The target is 50S ribosomal protein L29 from Bacillota: MPDFTSEELSEAHRALLSTLHKCEKIDATKLGKSQQTLLERRIAALKVALTLIEKEQGQKEPGE

The starting binder is a nanobody, numbered sequentially along its chain: QVQLVETGGGLVQPGGSLRLSCTASGFNFSTGYATWYRQAPGKQRELVAVIFSRDGWTNYTDSVRGRFTISRDNTKNMVYLQMNSLKPEDTAVYYCNVSLGNSWGQGTQVTVSS

Predicted structure:
């Protein structure tokens, strides 16, 4: 299993979530076809990465 | 600061259904994503389902895929987990959370027993 610290996961999460929000603000109707596809792929990849971080971090820190 | 309240748990027979609800104060479900987790006695908390706010993309852990459905109602700022075809293995305290939040609610107990 990967052995990332909680701090590393939190920093990655913050950066990737911020990037996802920026991508979601882009007006795709103003992009060419290939740029729309690239944007969609980037958004999909960010969601997968955020889900994996959530899975890893949520296991390590049980709530009260 | 985010406060989370889970409701809808209970005792149910195998094969039954339950619908869990999550309300969050201090968080707007129109941004980010929401999650459901569960924790059985003596086990680590595990991610069950996720829903991303903008496009509604969902994902599930393998053991619940096809049986559980995460959804949201942004007008009520609520997230739901519809649990069908429940099995004894689904017995756990269920927790919702938002975008890797630091706070957890009390959770809601789901018990599946014949």
């Amino acid at each position: 299993m990967p052995d990332f610290t909680s701090e590393e996961l939190s920093e990655a999460h913050r950066a990737l979530l911020s990037t996802l929000h920026k991508c979601e603000k882009i007006d795709a109707t103003k992009l060419g076809k290939s740029q729309q596809t690239l944007l969609e792929r980037r958004i999909a990849a960010l969601k997968v990465a955020l889900t994996l971080i959530e899975k890893e971090q949520g296991q390590k820190e049980p709530g009260e | 600061q985010v406060q989370l309240v889970e409701t809808g748990g209970g005792l149910v027979q195998p094969g039954g259904s339950l619908r869990l609800s999550c309300t969050a104060s201090g968080f707007n479900f129109s941004t980010g994503y929401a999650t459901w987790y569960r924790q059985a006695p003596g086990k680590q908390r595990e991610l069950v389902a996720v829903i991303f706010s903008r496009d509604g993309w969902t994902n599930y852990t393998d053991s619940v895929r096809g049986r559980f459905t995460i959804s949201r109602d942004n007008t009520k700022n609520m997230v739901y987990l519809q649990m069908n075809s429940l099995k004894p293995e689904d017995t756990a305290v269920y927790y919702c959370n938002v975008s890797l939040g630091n706070s957890w609610g009390q959770g809601t107990q789901v018990t599946v027993s014949s």

All structures and binding effects described here are computational estimates that experiments have yet to confirm.

The first variant combines D55T in the binder's CDR2 with L100Q in CDR3. D55 forms a salt bridge with target K47, while L100 rests against target H13 and E54 and hydrogen-bonds to E54 through its backbone. The pair is predicted to be very harmful. No reliable binding arrangement emerges, possibly because a charge pair and a nonpolar contact are disturbed together.

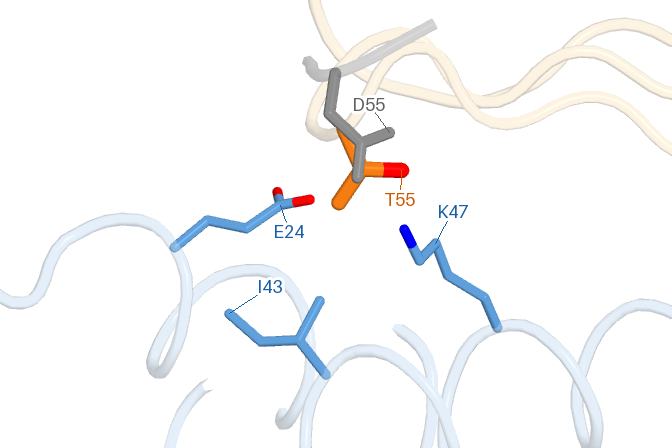
D55T is overlaid on the parent's pose near target E24, I43 and K47, with the old side chain gray, the new one orange and target residues blue. These views use one predicted model apiece and draw its polar contacts as dashes; the text goes by what most predictions agree on, which may be fewer bonds.

Y33R, D55Y and L100I alter those same positions along with Y33 in CDR1, which hydrogen-bonds to target H13 and E54 and lies against the latter. This variant comes out far behind in the prediction. Its placement is uncertain, but tyrosine cannot keep the salt bridge, and arginine may be a poor substitute for the ring at 33.

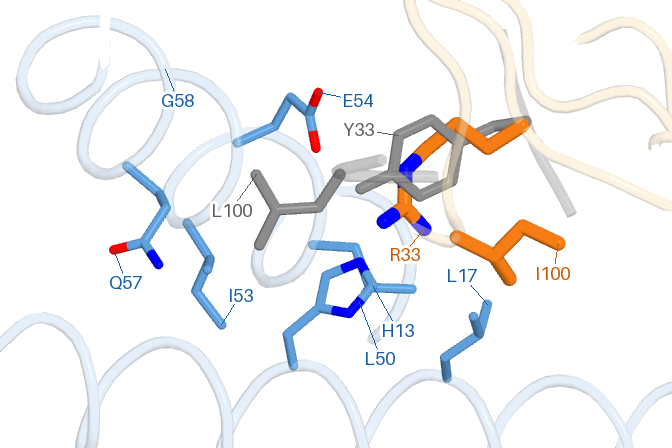
Y33R and L100I are overlaid on the parent's pose near target H13, L17, L50 and E54.

Next, G32Y replaces a CDR1 glycine that grazes target L17 and H21, and W57F replaces a CDR2 tryptophan lying against target K47. The result is computed to be strongly unfavorable. The model finds no dependable pose; tyrosine may crowd the space at 32, or the smaller ring may cover the lysine's hydrocarbon stem less well.

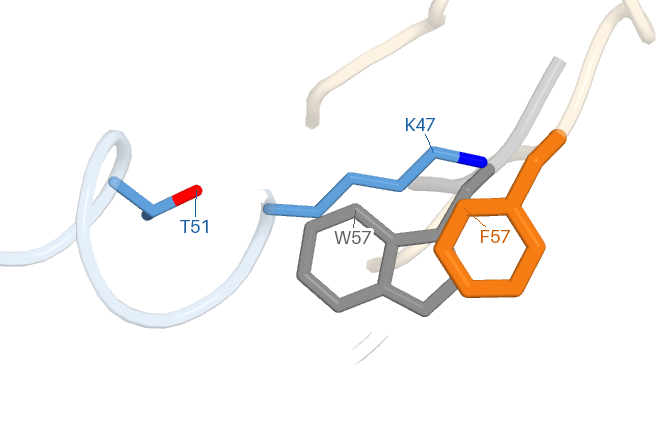
W57F is shown with target K47 and T51.

W57Q, S99R and L100D change the ring on target K47, the leucine on target H13 and E54, and a CDR3 serine in light contact with target H13, L17 and E54. Together they are predicted to be very harmful. With the docking unresolved, lost nonpolar packing is a plausible cause, although no single replacement can be blamed.

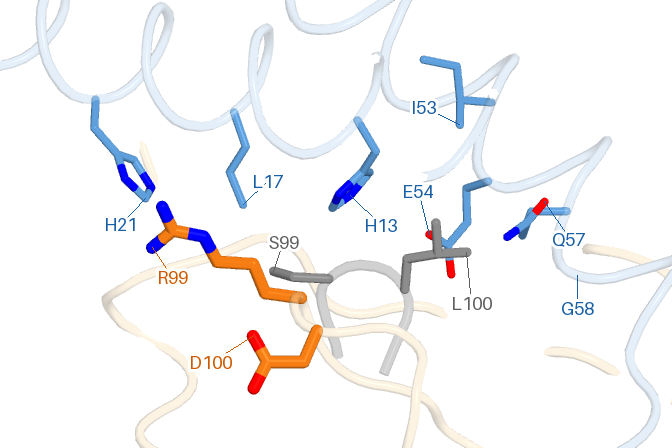
S99R and L100D are overlaid on the parent's pose near target H13, L17, H21 and E54.

Another variant carries S30D, S99N and G101S. Of the old residues, only S99 maintains even light contact with the target. The combination is computed to be unfavorable. N99 packs against target L17, while D30 and S101 stay unengaged. Binder T31 gains a hydrogen bond to target H21 and contact with E24, and binder R54 bonds to the backbone of target C23. These gains do not explain the decline.

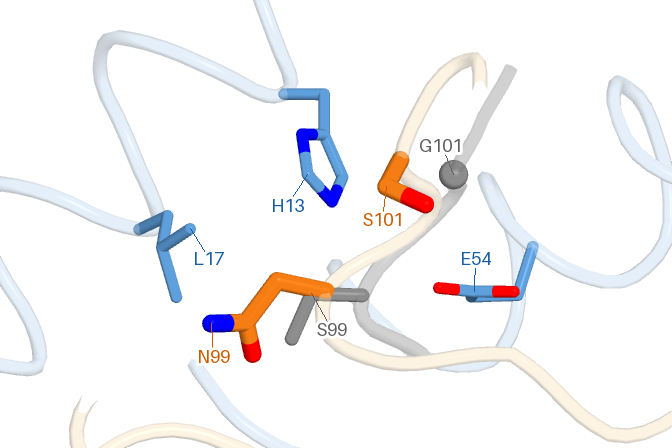
S99N and G101S are shown with target H13, L17 and E54.

S99N and G101S are then tested without S30D, again replacing the lightly engaged serine and the uninvolved glycine of CDR3. This variant also falls behind the parent in the prediction, so the loss does not require D30. N99 again meets target L17. The cause may lie in loop shape, since glycine permits backbone angles that serine disfavors.

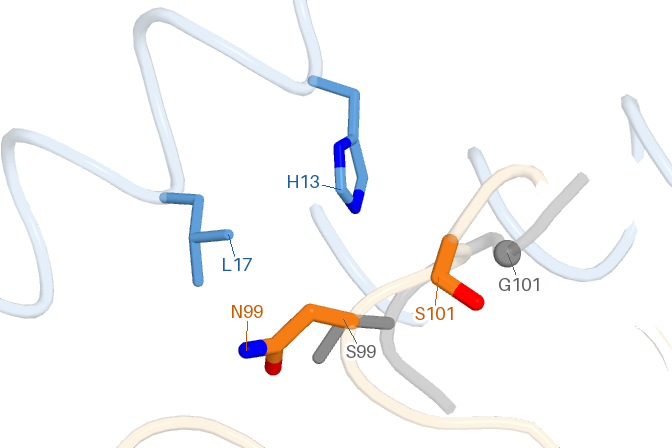
The S99N and G101S pair is shown beside target H13 and L17.

Y33M and F52R replace two aromatic residues: the tyrosine bonded to target H13 and E54, and a CDR2 phenylalanine seated against target L20, K47 and L50. The prediction puts this variant far behind. It has no credible pose. Arginine probably suits a patch of leucines and a lysine badly, and methionine cannot reproduce the tyrosine's hydrogen bonds.

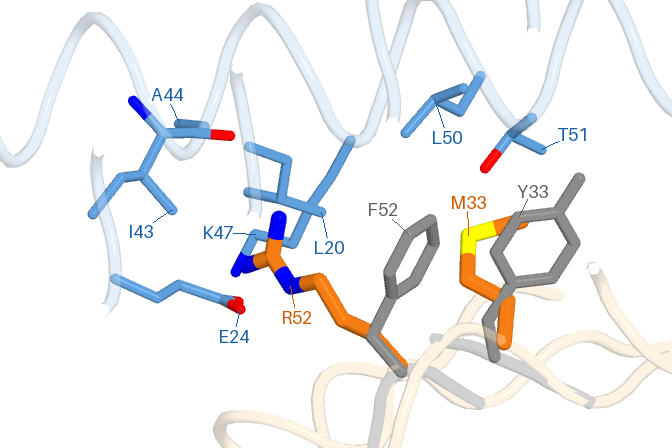
Y33M and F52R are overlaid on the parent's pose near target L20, K47 and L50.

R54A shortens a CDR2 arginine that lies against target E24 and bonds to its backbone, while L100F enlarges the leucine on target H13 and E54. The pair is predicted to be harmless but offers no advantage, and the parent is retained. A54 still contacts E24, and F100 rests on target S10 and H13. The lost hydrogen bonds may be dispensable, or the new packing may offset them.

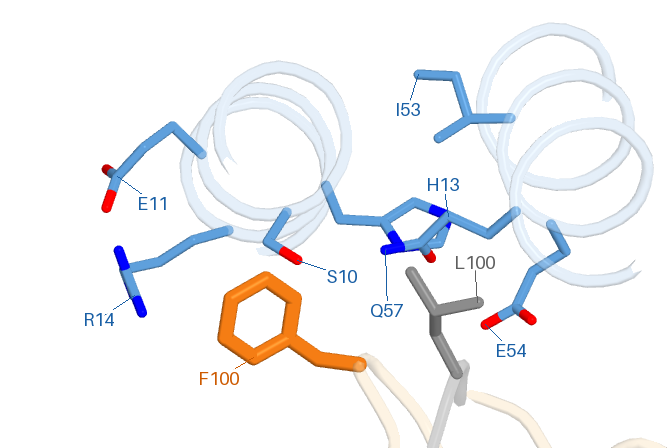
L100F is shown with target S10, H13 and E54.

G32F and S99L add nonpolar bulk where the binder only brushes the target, at L17 and H21 for G32 and at H13, L17 and E54 for S99. The change is computed to be unfavorable. F32 meets target H21 and L99 meets target L17, but binder R54 loses its backbone bond to target E24. The added bulk may disturb the fit of neighboring loops.

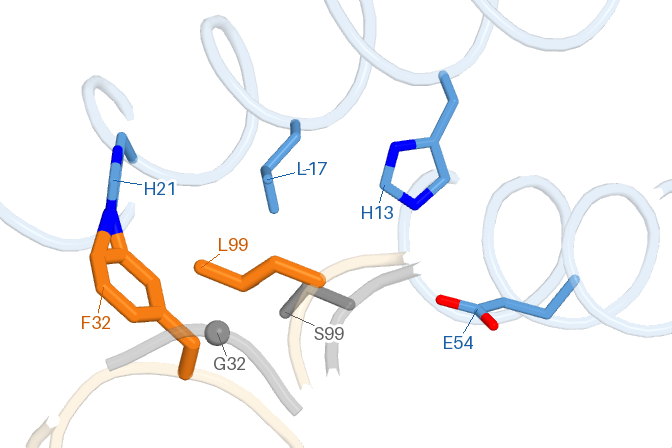
G32F and S99L are shown with target H13, L17, H21 and E54.

Y33F removes the hydroxyl from the tyrosine bonded to target H13 and E54, and L100I reshapes the leucine touching the same residues. Although conservative, these replacements are predicted to be harmful. The pose becomes uncertain, perhaps because the hydroxyl's bonds disappear with nothing to compensate.

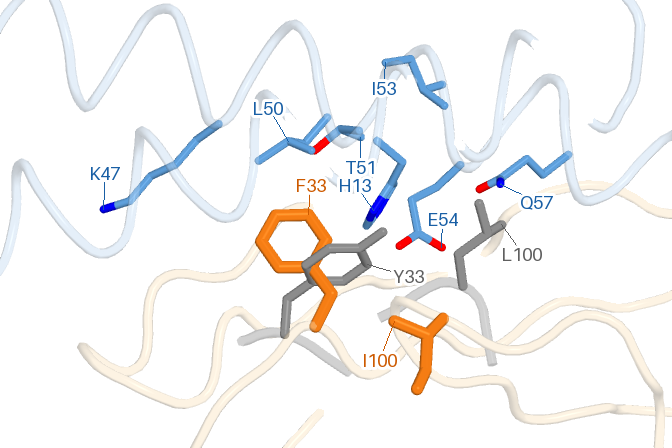
Y33F and L100I are shown with target H13, L50 and E54.

F52S and D55Q replace the ring on target L20, K47 and L50 and the aspartate paired with K47. This variant comes out far behind in the prediction. The binder cannot be placed reliably, consistent with losing both hydrophobic cover and charge attraction around the same lysine.

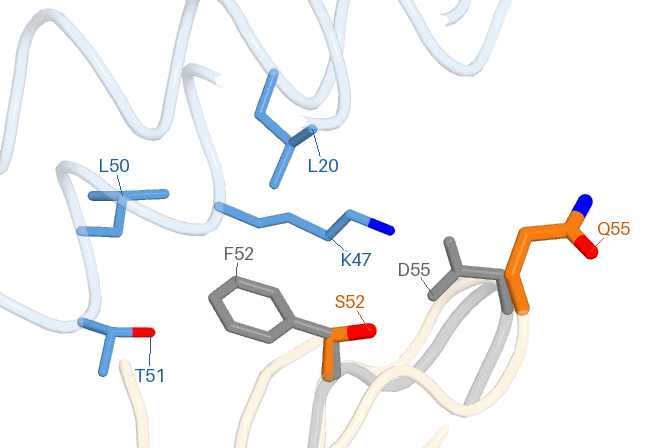
F52S and D55Q are overlaid on the parent's pose near target L20, K47 and L50.

Y33E and S99D put acids at two binder positions that contact target H13 and E54, the tyrosine firmly and the serine lightly. The computed effect is strongly unfavorable. No trustworthy complex forms, and repulsion from E54 is a likely contributor, along with loss of the ring.

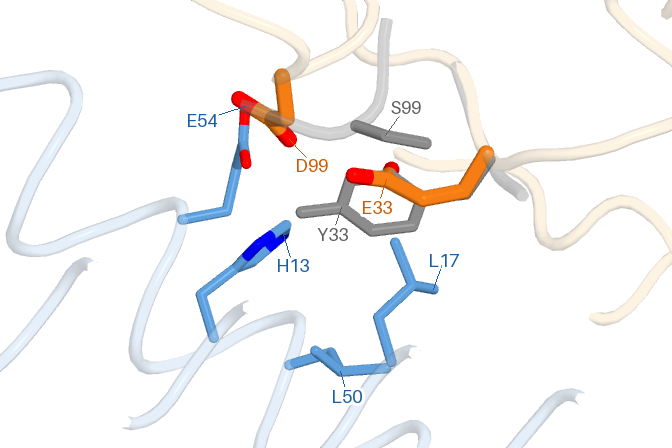
Y33E and S99D are overlaid on the parent's pose near target H13, L17 and E54.

R54L replaces the arginine on target E24, and L100D replaces the leucine on target H13 and E54. The pair is predicted to be helpful and becomes the parent. L54 packs against target E24 and I43, while D100 only skims target L17 and H21. The backbone of binder G32 now bonds to E24, and binder S99 settles against L17, although binder Y37 loses contact with target G58. Leucine may suit the nonpolar surface beside E24, but neither replacement is isolated. L100D also appeared in a much poorer variant, so its companions evidently matter.

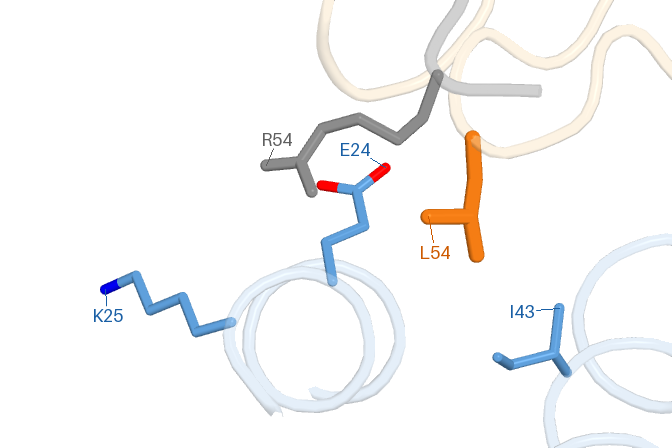
R54L is shown with target E24, K25 and I43.

On this parent, L54R restores arginine at the position touching target E24 and I43, and D100E lengthens the acid near target L17 and H21. The variant is computed to be unfavorable. R54 regains its bond to the E24 backbone and E100 bonds to H21, but the I43 contact is gone. A snug nonpolar fit may be worth more here than added hydrogen bonds.

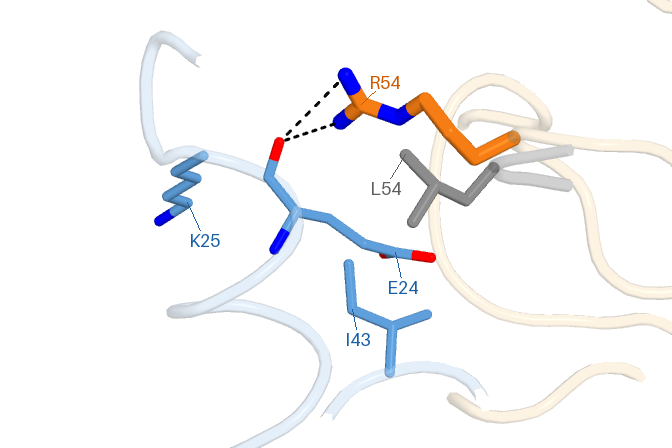
L54R is shown beside target E24, K25 and I43.

Y33F is next combined with V50N and S53T in CDR2. In the parent, Y33 bonds to target H13 and E54 and lies against L50 and E54, binder V50 grazes target T51, and S53 makes no lasting contact. This variant comes out ahead in the prediction and becomes the parent. The pose shifts, placing F33 against target L17, L20, K47, L50 and E54. N50 hydrogen-bonds to target T51 and E54, while T53 remains unengaged.

Binder T35 also bonds to target E54, and the backbone of binder T31 bonds to target H21. Binder Y37 trades a hydrogen bond to E54 for packing, and the contacts of binder G32 with target E24 and binder F52 with target L50 are lost. Y33F fared poorly alongside L100I, so it may work here because other residues satisfy E54, freeing the ring to sit among the leucines.

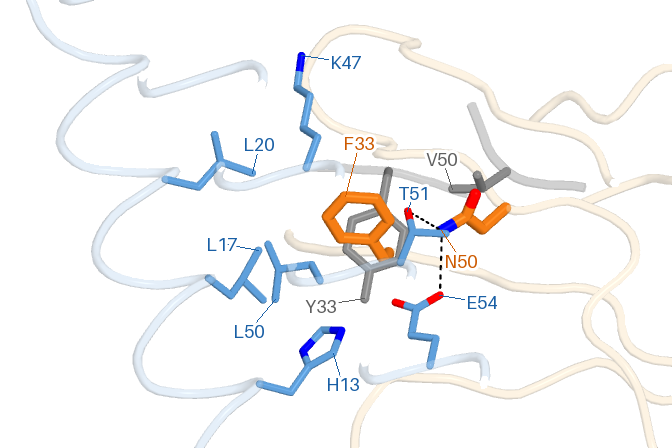
Y33F and V50N are shown with target L17, L20, L50, T51 and E54.

N50V replaces the asparagine bonded to target T51 and E54, and L54R replaces the leucine against target E24. These reversions are predicted to be very harmful. V50 makes only glancing contact with T51 and E54, and binder F52 loses contact with E24. R54 forms a salt bridge with E24, which apparently cannot make up for the missing asparagine bonds, though the arginine may itself contribute to the loss.

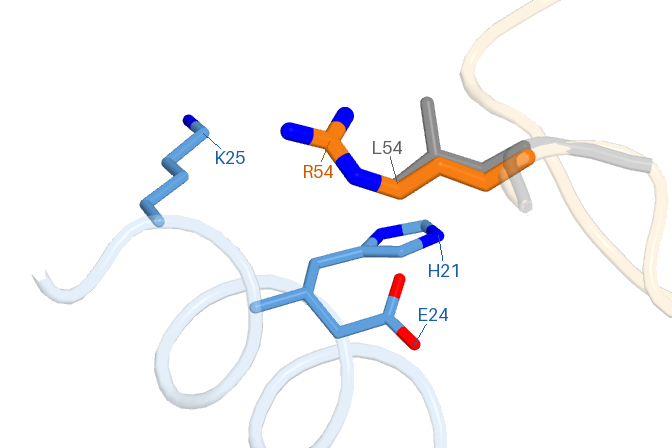
L54R is shown with target H21, E24 and K25.

The best design carries Y33F, V50N, S53T, R54L and L100D, and comes out far ahead of the start in the prediction, with a confidently modelled interface: QVQLVETGGGLVQPGGSLRLSCTASGFNFSTGFATWYRQAPGKQRELVANIFTLDGWTNYTDSVRGRFTISRDNTKNMVYLQMNSLKPEDTAVYYCNVSDGNSWGQGTQVTVSS

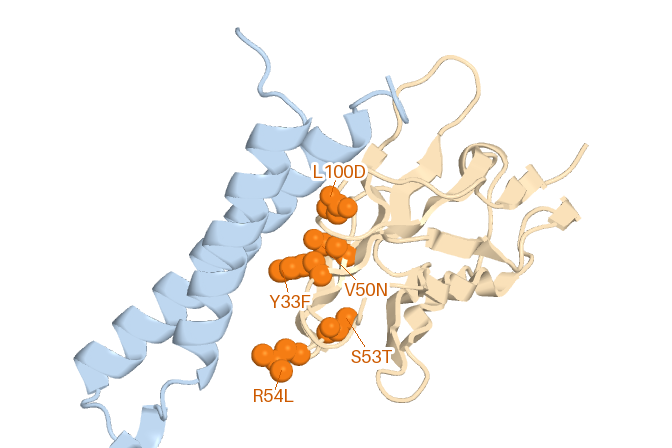
The final complex shows the target in pale blue, the binder in pale orange and side chains differing from the start as orange spheres.

For this target, the predictions favor aromatic rings at binder positions 33 and 52, covering target L17, L20 and the stem of K47, with F33 also reaching L50. They favor neutral polar partners for target E54, supplied by binder N50 and T35, with N50 also engaging target T51. Binder D55 and W57 give K47 an opposite charge and a broad ring, although D55 also sits near the like-charged target E24. Beside E24, variants with leucine at binder position 54 fare better than their arginine counterparts. Framework residues Y37, Q44, R45, L47 and W104 extend the interface along target E54, K55 and G58 to K60.

The predictions disfavor charged residues at binder position 33, loss of the rings or acid at 52, 55 and 57, and larger side chains at 32 and 99. Position 100 accepts quite different side chains, depending on context. Because every variant combines replacements, these preferences are inferences, and they suggest that extra contacts help only when the surrounding fit is preserved.